Mutations at the interface of an antibody Fv with a STAS domain

A tyrosine at the end of a helix, flanked by aliphatic side chains and close to a cluster of acidic ones, marks the site addressed here on a STAS domain-containing protein from Comamonadaceae. The binder is an antibody Fv. All structures and outcomes are computed predictions from a model's assessment of the interface, not measurements.

Target sequence: MPITLPLPARLTRDEVVTWVRSVQPQFQQAKEHAEPIQVDASALKQFDSSALAALLAVRREAQQQGVVFAGVVGMSATLRSLADVYGIDELLDEGREKPSAGR

Starting design: VH: QVQLVQSGAEVKKPGSSVKVSCKASGGSFGDFALHWVRQAPGQGLEWMGGIFVVAELTDYNQRFKGRVTITADESTSTAYMELSSLRSEDTAVYYCARLEFSPDDDKLREYWGQGTLVTVSS VL: DIVMTQTPLSLSVTPGQPASISCRSSQSLLTSNGNYRLHWYLQKPGQSPQLLIYFGSNRASGVPDRFSGSGSGTDFTLKISRVEAEDVGVYYCMQKSAGQSTFGQGTKLEIK

Numbering is sequential along each chain and follows no antibody scheme. Binder residues carry VH or VL, and unprefixed residues belong to the target.

At the start, Tyr86 lies against VH Ala33 and VH Phe52, whose ring also meets Ser49, Leu52 and Ile88. VH Asp31 hydrogen-bonds to Ser49. From CDR-H3, VH Phe101 covers Ser81, Leu82 and Val85, while VL Arg37 forms salt bridges with Asp84, Asp89 and Glu90. Each new design is made from, and compared with, the best so far, called the working design.

VH F29Y+A33G is predicted to impair binding severely. In CDR-H1, VH Phe29 only grazes Arg13, and the tyrosine finds no lasting partner. Glycine removes the methyl group that rests on Tyr86, and the pose shifts. Lost packing or a looser loop may be responsible, but the two mutations cannot be separated.

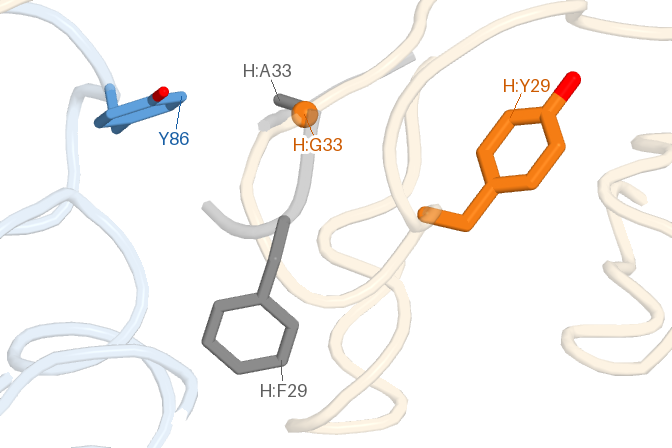
VH F29Y+A33G near Tyr86, with the old binder laid onto the new pose, old side chains in gray, new ones in orange and target residues in blue. These views use one predicted model apiece and draw its polar contacts as dashes; the discussion ignores those that don't recur across predictions.

The calculation strongly disfavors VH F32V + VL N35R. Beforehand, VH Phe32 is in marginal contact with Tyr86 and VL Asn35 hydrogen-bonds to Ser81. The model cannot place the mutant reliably, so there are no new contacts to interpret.

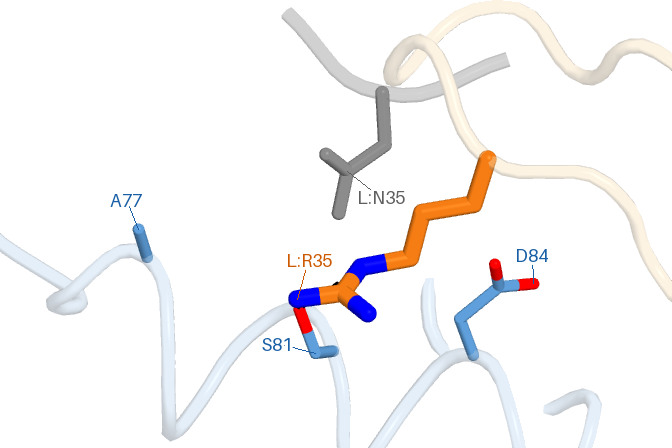
VL N35R with Ala77, Ser81 and Asp84.

VL K96Y is predicted to improve binding and becomes the working design. The CDR-L3 lysine donates a hydrogen bond to the Val85 backbone, whereas the tyrosine lies against Asp84 and hydrogen-bonds to it. A rigid ring offering both packing and a polar group may suit this helix surface, enough to offset the loss of VH contacts with Arg103 at the target's C terminus.

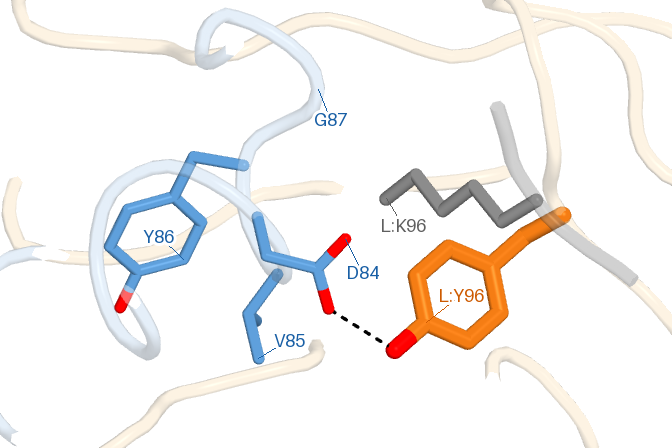
VL K96Y with Asp84, Val85, Tyr86 and Gly87.

With VL A98F, the Fv is much less likely to bind, by the model. This CDR-L3 alanine has no persistent contact, while phenylalanine rests on Gly87 and gains a main-chain hydrogen bond with it. However, VH Phe52 leaves Ile88, and hydrogen bonds from VH Phe101 to Tyr86 and from VL Tyr96 to Asp84 disappear. The added bulk appears to cost more elsewhere than it gains locally.

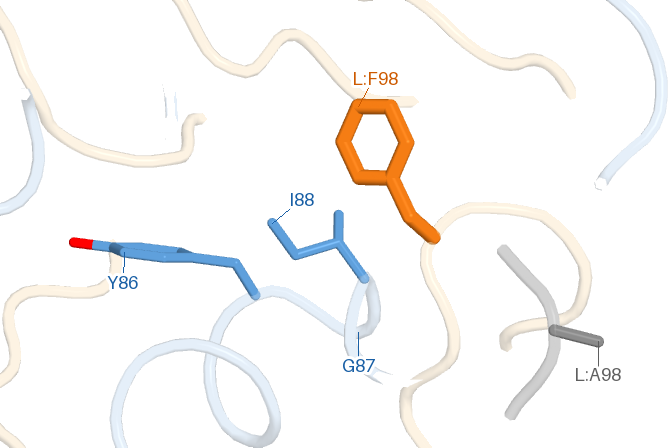
VL A98F with Tyr86, Gly87 and Ile88, the old binder laid onto the new pose.

VH F52Y+P103E is far inferior by the score. The CDR-H2 tyrosine keeps Tyr86 and Ile88 but exchanges Ser49 and Leu52 for Leu56 in a shifted pose. In CDR-H3, proline sits against Phe47 and Leu82, whereas glutamate only skims Thr12, Phe47 and Asp48. Both mutations bring polar groups to largely nonpolar surfaces, and either could carry the penalty.

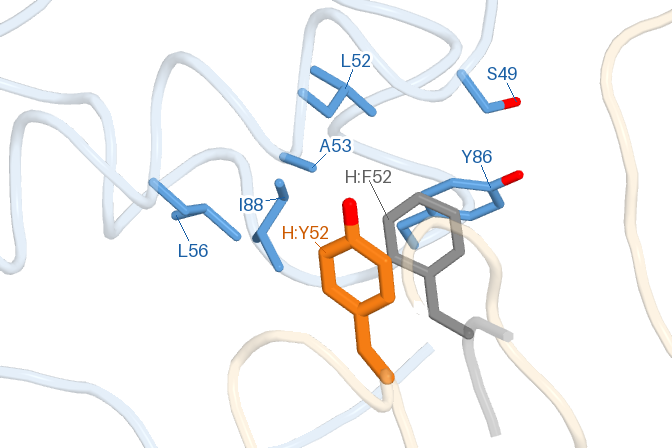
VH F52Y among Ser49, Leu52, Ala53, Leu56, Tyr86 and Ile88.

VH F52L + VL N33G is predicted to destabilize the complex. Of the phenylalanine's partners, leucine retains only Tyr86. In CDR-L1, glycine gives up the asparagine's hydrogen bonds to Ser81 and the Ala77 backbone, along with close packing against Ala77 and Arg80. Contact thins on both chains, so the share of each mutation is unknown.

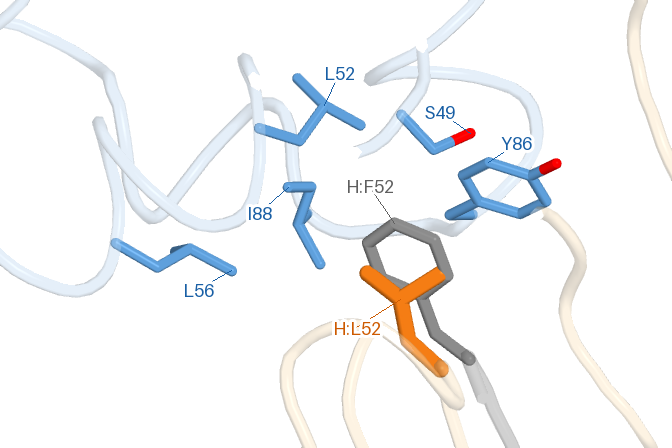
VH F52L with Ser49, Leu52, Leu56, Tyr86 and Ile88.

VL T31D is disfavored by the calculation. The CDR-L1 threonine just brushes Asp84. Aspartate gains a hydrogen bond to Ser81 but places its negative charge beside that of Asp84. The pose shifts, and VH Asp31 and VH Phe52 lose contacts with Ser49. Repulsion between the carboxylates is a plausible cause.

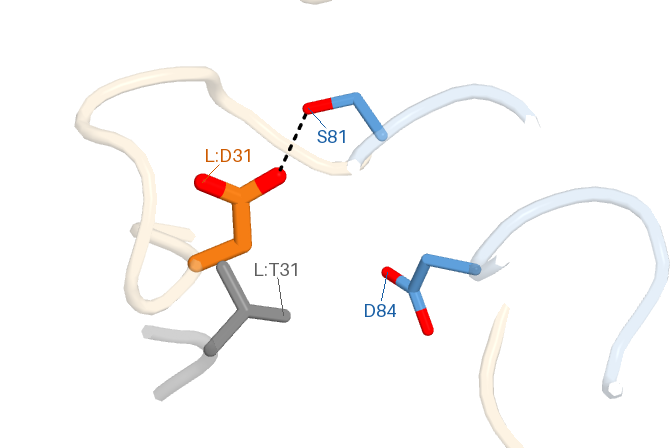
VL T31D beside Ser81 and Asp84.

The model rates VH A55V+F101M much less likely to bind. The CDR-H2 valine reaches Ala53, where alanine had only a glancing contact with Leu56. Methionine keeps Leu82 but loses the ring's contacts with Ser81 and Val85 and the backbone hydrogen bond with Tyr86, and the pose moves. A flexible chain probably covers this helix less well than a flat ring, although that mutation is not tested alone.

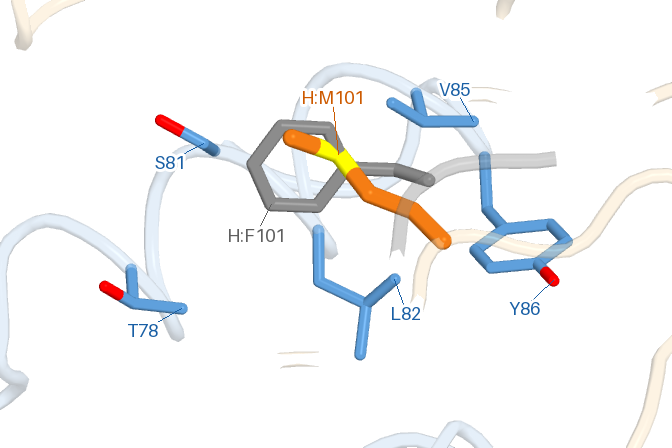
VH F101M with Thr78, Ser81, Leu82, Val85 and Tyr86.

VH A33L+D106R is inferior to the working design by the score. Leucine still meets Tyr86, and the CDR-H3 arginine keeps the aspartate's hydrogen bond to Thr78 without packing against it. Nearby, VH Phe52 loses Ile88 and VH Val54 loses Ser49. Crowding beside Tyr86, the charge reversal or both may contribute.

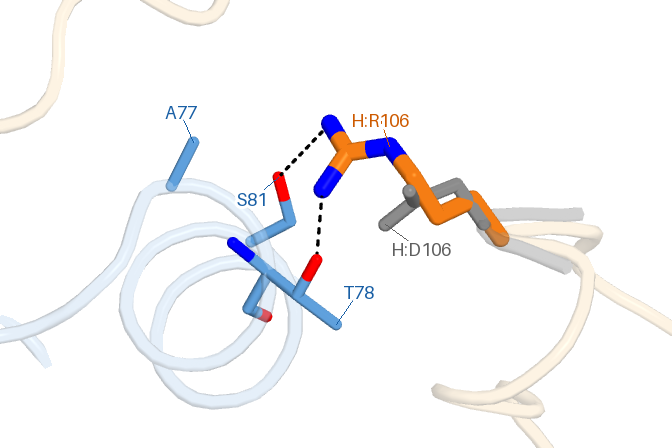
VH D106R with Ala77, Thr78 and Ser81.

On its own, VH F52M is predicted to destabilize the complex greatly. Methionine holds Leu52 and Tyr86 but no longer reaches Ser49 or Ile88, and the backbone hydrogen bond between VH Phe101 and Tyr86 is lost. Hydrophobicity alone seems insufficient here, and the breadth of the phenyl ring is probably what spans the patch.

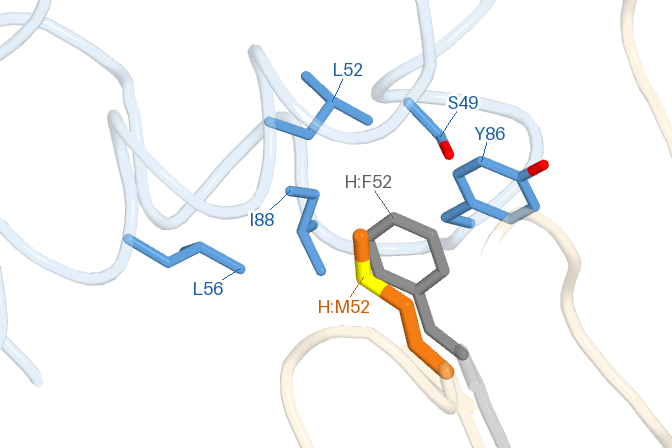
VH F52M with Ser49, Leu52, Leu56, Tyr86 and Ile88.

The calculation favors VH D106E + VL Y96R, and both mutations are carried forward. Glutamate, longer by a methylene, preserves the charge and both the hydrogen bond and packing at Thr78. Arginine gives up the tyrosine's hold on Asp84 and only skirts Asp84 and Val85, while VH Asp59 regains a salt bridge with Arg103. The local contacts do not explain the gain, though a positive charge near the acidic cluster may help at longer range.

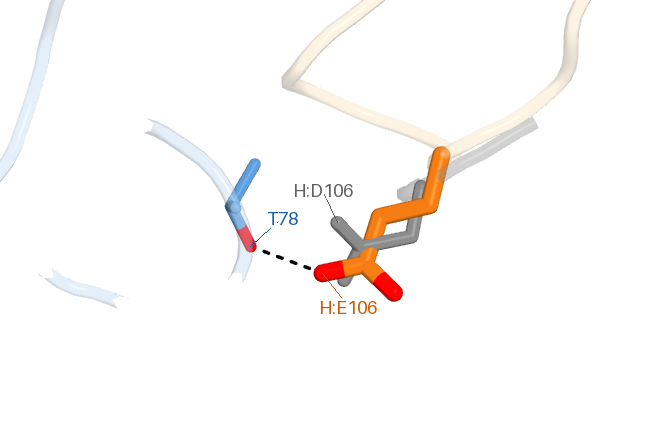
VH D106E beside Thr78.

VH F52R + VL A98Q is predicted to impair binding by a wide margin. Arginine stays on Tyr86 and hydrogen-bonds to the Gly87 backbone but abandons Ser49, Leu52 and Ile88. Glutamine loses the backbone hydrogen bond that VL Ala98 now makes with Arg103 and scarcely reaches Glu90. A charge in the hydrophobic patch is a likely liability, though the pairing prevents a firm assignment.

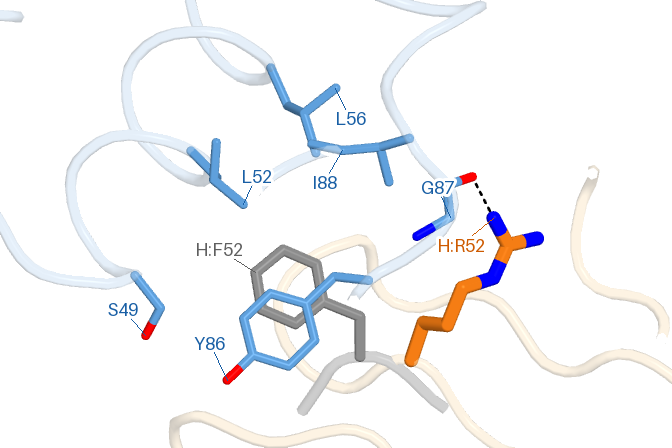
VH F52R with Ser49, Leu52, Leu56, Tyr86, Gly87 and Ile88.

VH A33I makes the Fv less likely to bind, by the model. Isoleucine contacts Tyr86 as alanine does, but VH Phe52 parts from Ile88 and VH Val54 from Ser49. The same losses accompany leucine at this position, suggesting that a large side chain disturbs the seating of neighboring CDR-H2.

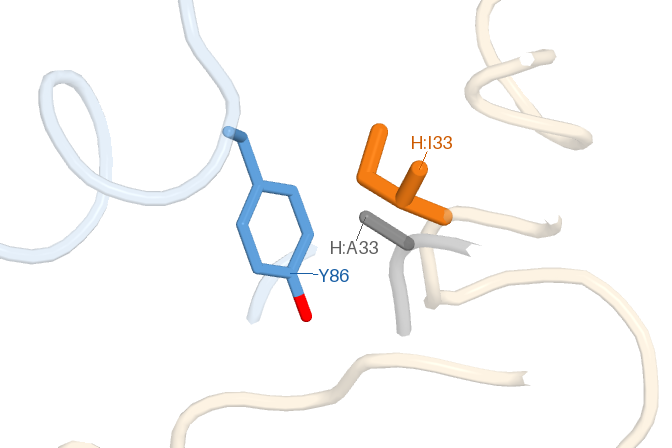
VH A33I beside Tyr86.

Applied to the current working design, VH F52L + VL N33G is again inferior by the score. Leucine keeps only Tyr86, and glycine forfeits the hydrogen bonds to Ala77 and Ser81. VL Thr31, VL Asn35 and VL Phe55 gain contacts with Asp84, which apparently do not make up the difference.

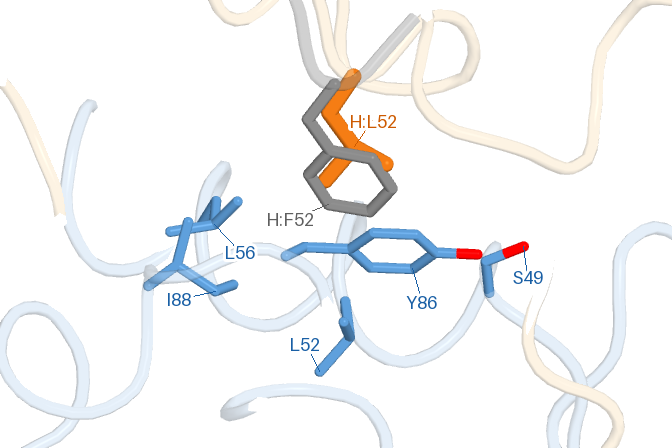
VH F52L among Ser49, Leu52, Leu56, Tyr86 and Ile88.

VL A98F, now alongside VL Arg96, is disfavored by the calculation. Phenylalanine trades the alanine's backbone hydrogen bond with Arg103 for one with Gly87 and leans on Leu91. Meanwhile VH Val54 loses Ser49 and VH Pro103 loses Leu82. As before, new contacts at this edge seem to come at the expense of VH packing.

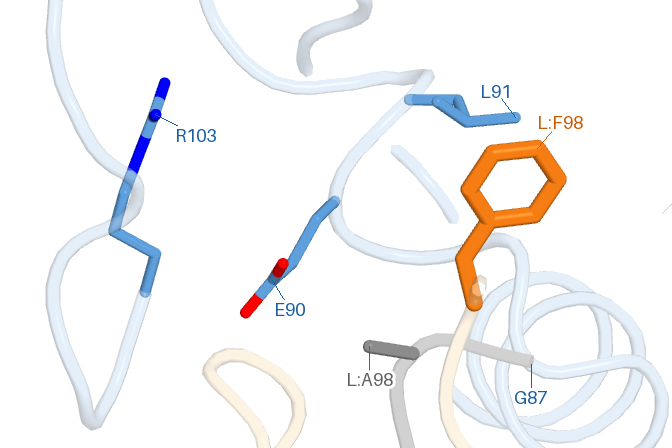
VL A98F with Gly87, Glu90, Leu91 and Arg103.

VH A33S+L99V is predicted to stabilize the complex, and the pair enters the working design. Serine maintains the alanine's contact with Tyr86 with little added bulk. In CDR-H3, leucine rests on Val85, whereas the shorter valine only grazes Val85 and Tyr86, and the VH Asp59 salt bridge with Arg103 is lost. These contacts do not account for the improvement. Relief of crowding around Tyr86 is possible, but neither mutation can be credited alone.

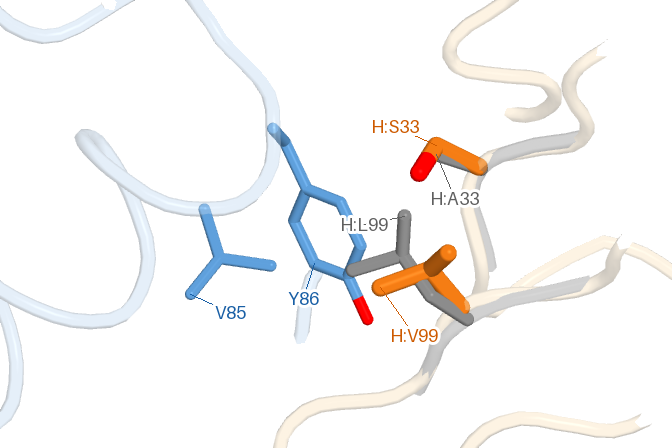
VH A33S+L99V with Val85 and Tyr86.

VH P103L leaves predicted binding essentially unchanged, and proline is retained. Leucine covers the same Phe47 and Leu82 surface, and the contacts gained elsewhere, including the VH Asp59 salt bridge, bring no clear benefit. Either nonpolar side chain appears adequate.

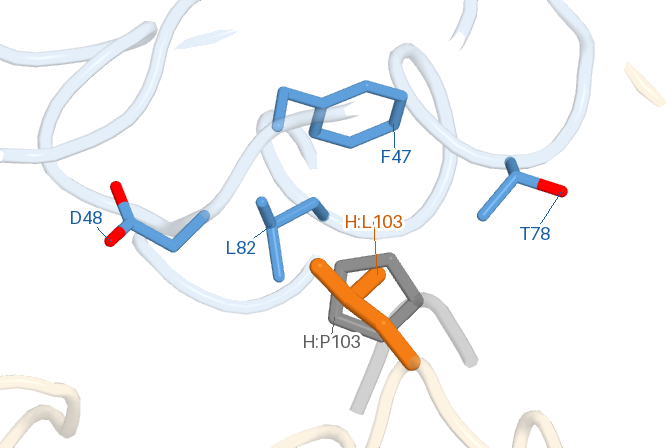
VH P103L with Phe47, Asp48, Thr78 and Leu82.

VH D31Y+F101H is strongly disfavored by the calculation. The aspartate, although near the like charge of Asp48, hydrogen-bonds to both the side chain and backbone of Ser49, and the phenylalanine covers Ser81, Leu82 and Val85. No dependable pose emerges for the mutant. Disruption at one or both of these sites is a reasonable inference, but cannot be checked against new contacts.

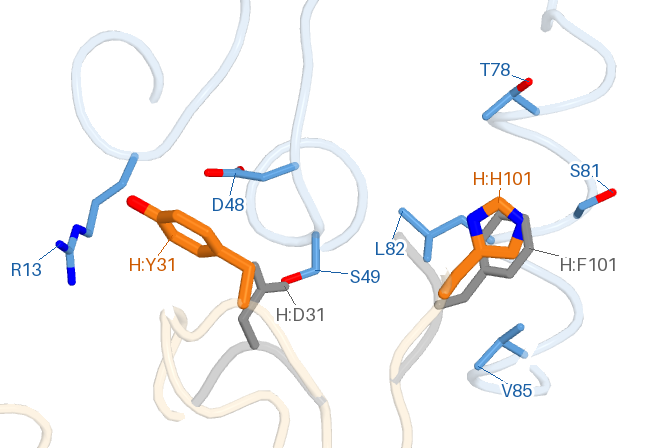
VH D31Y+F101H with Arg13, Asp48, Ser49, Thr78, Ser81, Leu82 and Val85.

The best design overall carries VH A33S+L99V+D106E and VL K96R, the latter reached by way of tyrosine. It is far superior to the starting design by the score, and its interface is modelled with confidence.

Final design: VH: QVQLVQSGAEVKKPGSSVKVSCKASGGSFGDFSLHWVRQAPGQGLEWMGGIFVVAELTDYNQRFKGRVTITADESTSTAYMELSSLRSEDTAVYYCARVEFSPDDEKLREYWGQGTLVTVSS VL: DIVMTQTPLSLSVTPGQPASISCRSSQSLLTSNGNYRLHWYLQKPGQSPQLLIYFGSNRASGVPDRFSGSGSGTDFTLKISRVEAEDVGVYYCMQRSAGQSTFGQGTKLEIK

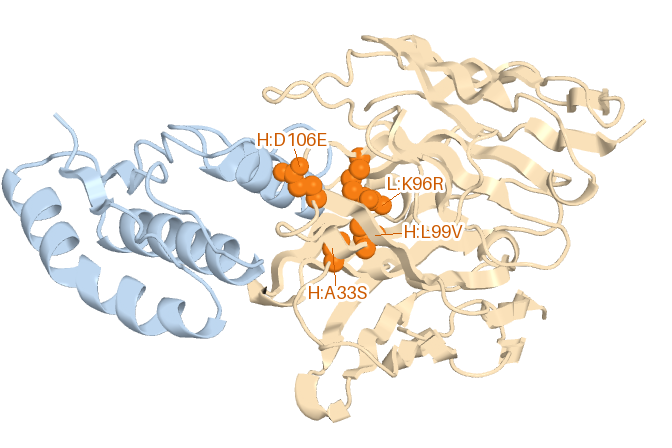
The final complex, with the target in pale blue, the binder in pale orange and side chains that differ from the start as orange spheres.

Against this target, the predictions favor aromatic packing around Tyr86 with small residues close by. VH Phe52, spanning Ser49, Leu52 and Tyr86, has the firmest support: methionine alone is strongly disfavored, and every paired design with leucine, tyrosine or arginine there also falls behind. Phenylalanine is likewise preferred at VH 101, over Ser81, Leu82 and Val85, though that evidence comes only from paired mutations. VH 33 suits alanine or serine, the latter together with valine at VH 99, and VH 103 accepts proline or leucine against Phe47 and Leu82.

Around this core, the favored designs keep VH Asp31 on Ser49, an acidic residue at VH 106 on Thr78, VL Asn33 on Ala77 and Ser81, and the never-varied VL Arg37 against Asp84, Asp89 and Glu90. At VL 96, tyrosine is preferred to lysine, and arginine fares better still when accompanied by VH Glu106. The predictions argue against large aliphatic residues at VH 33, phenylalanine at VL 98, a carboxylate beside Asp84, and peripheral contacts gained at the cost of the packing around Tyr86.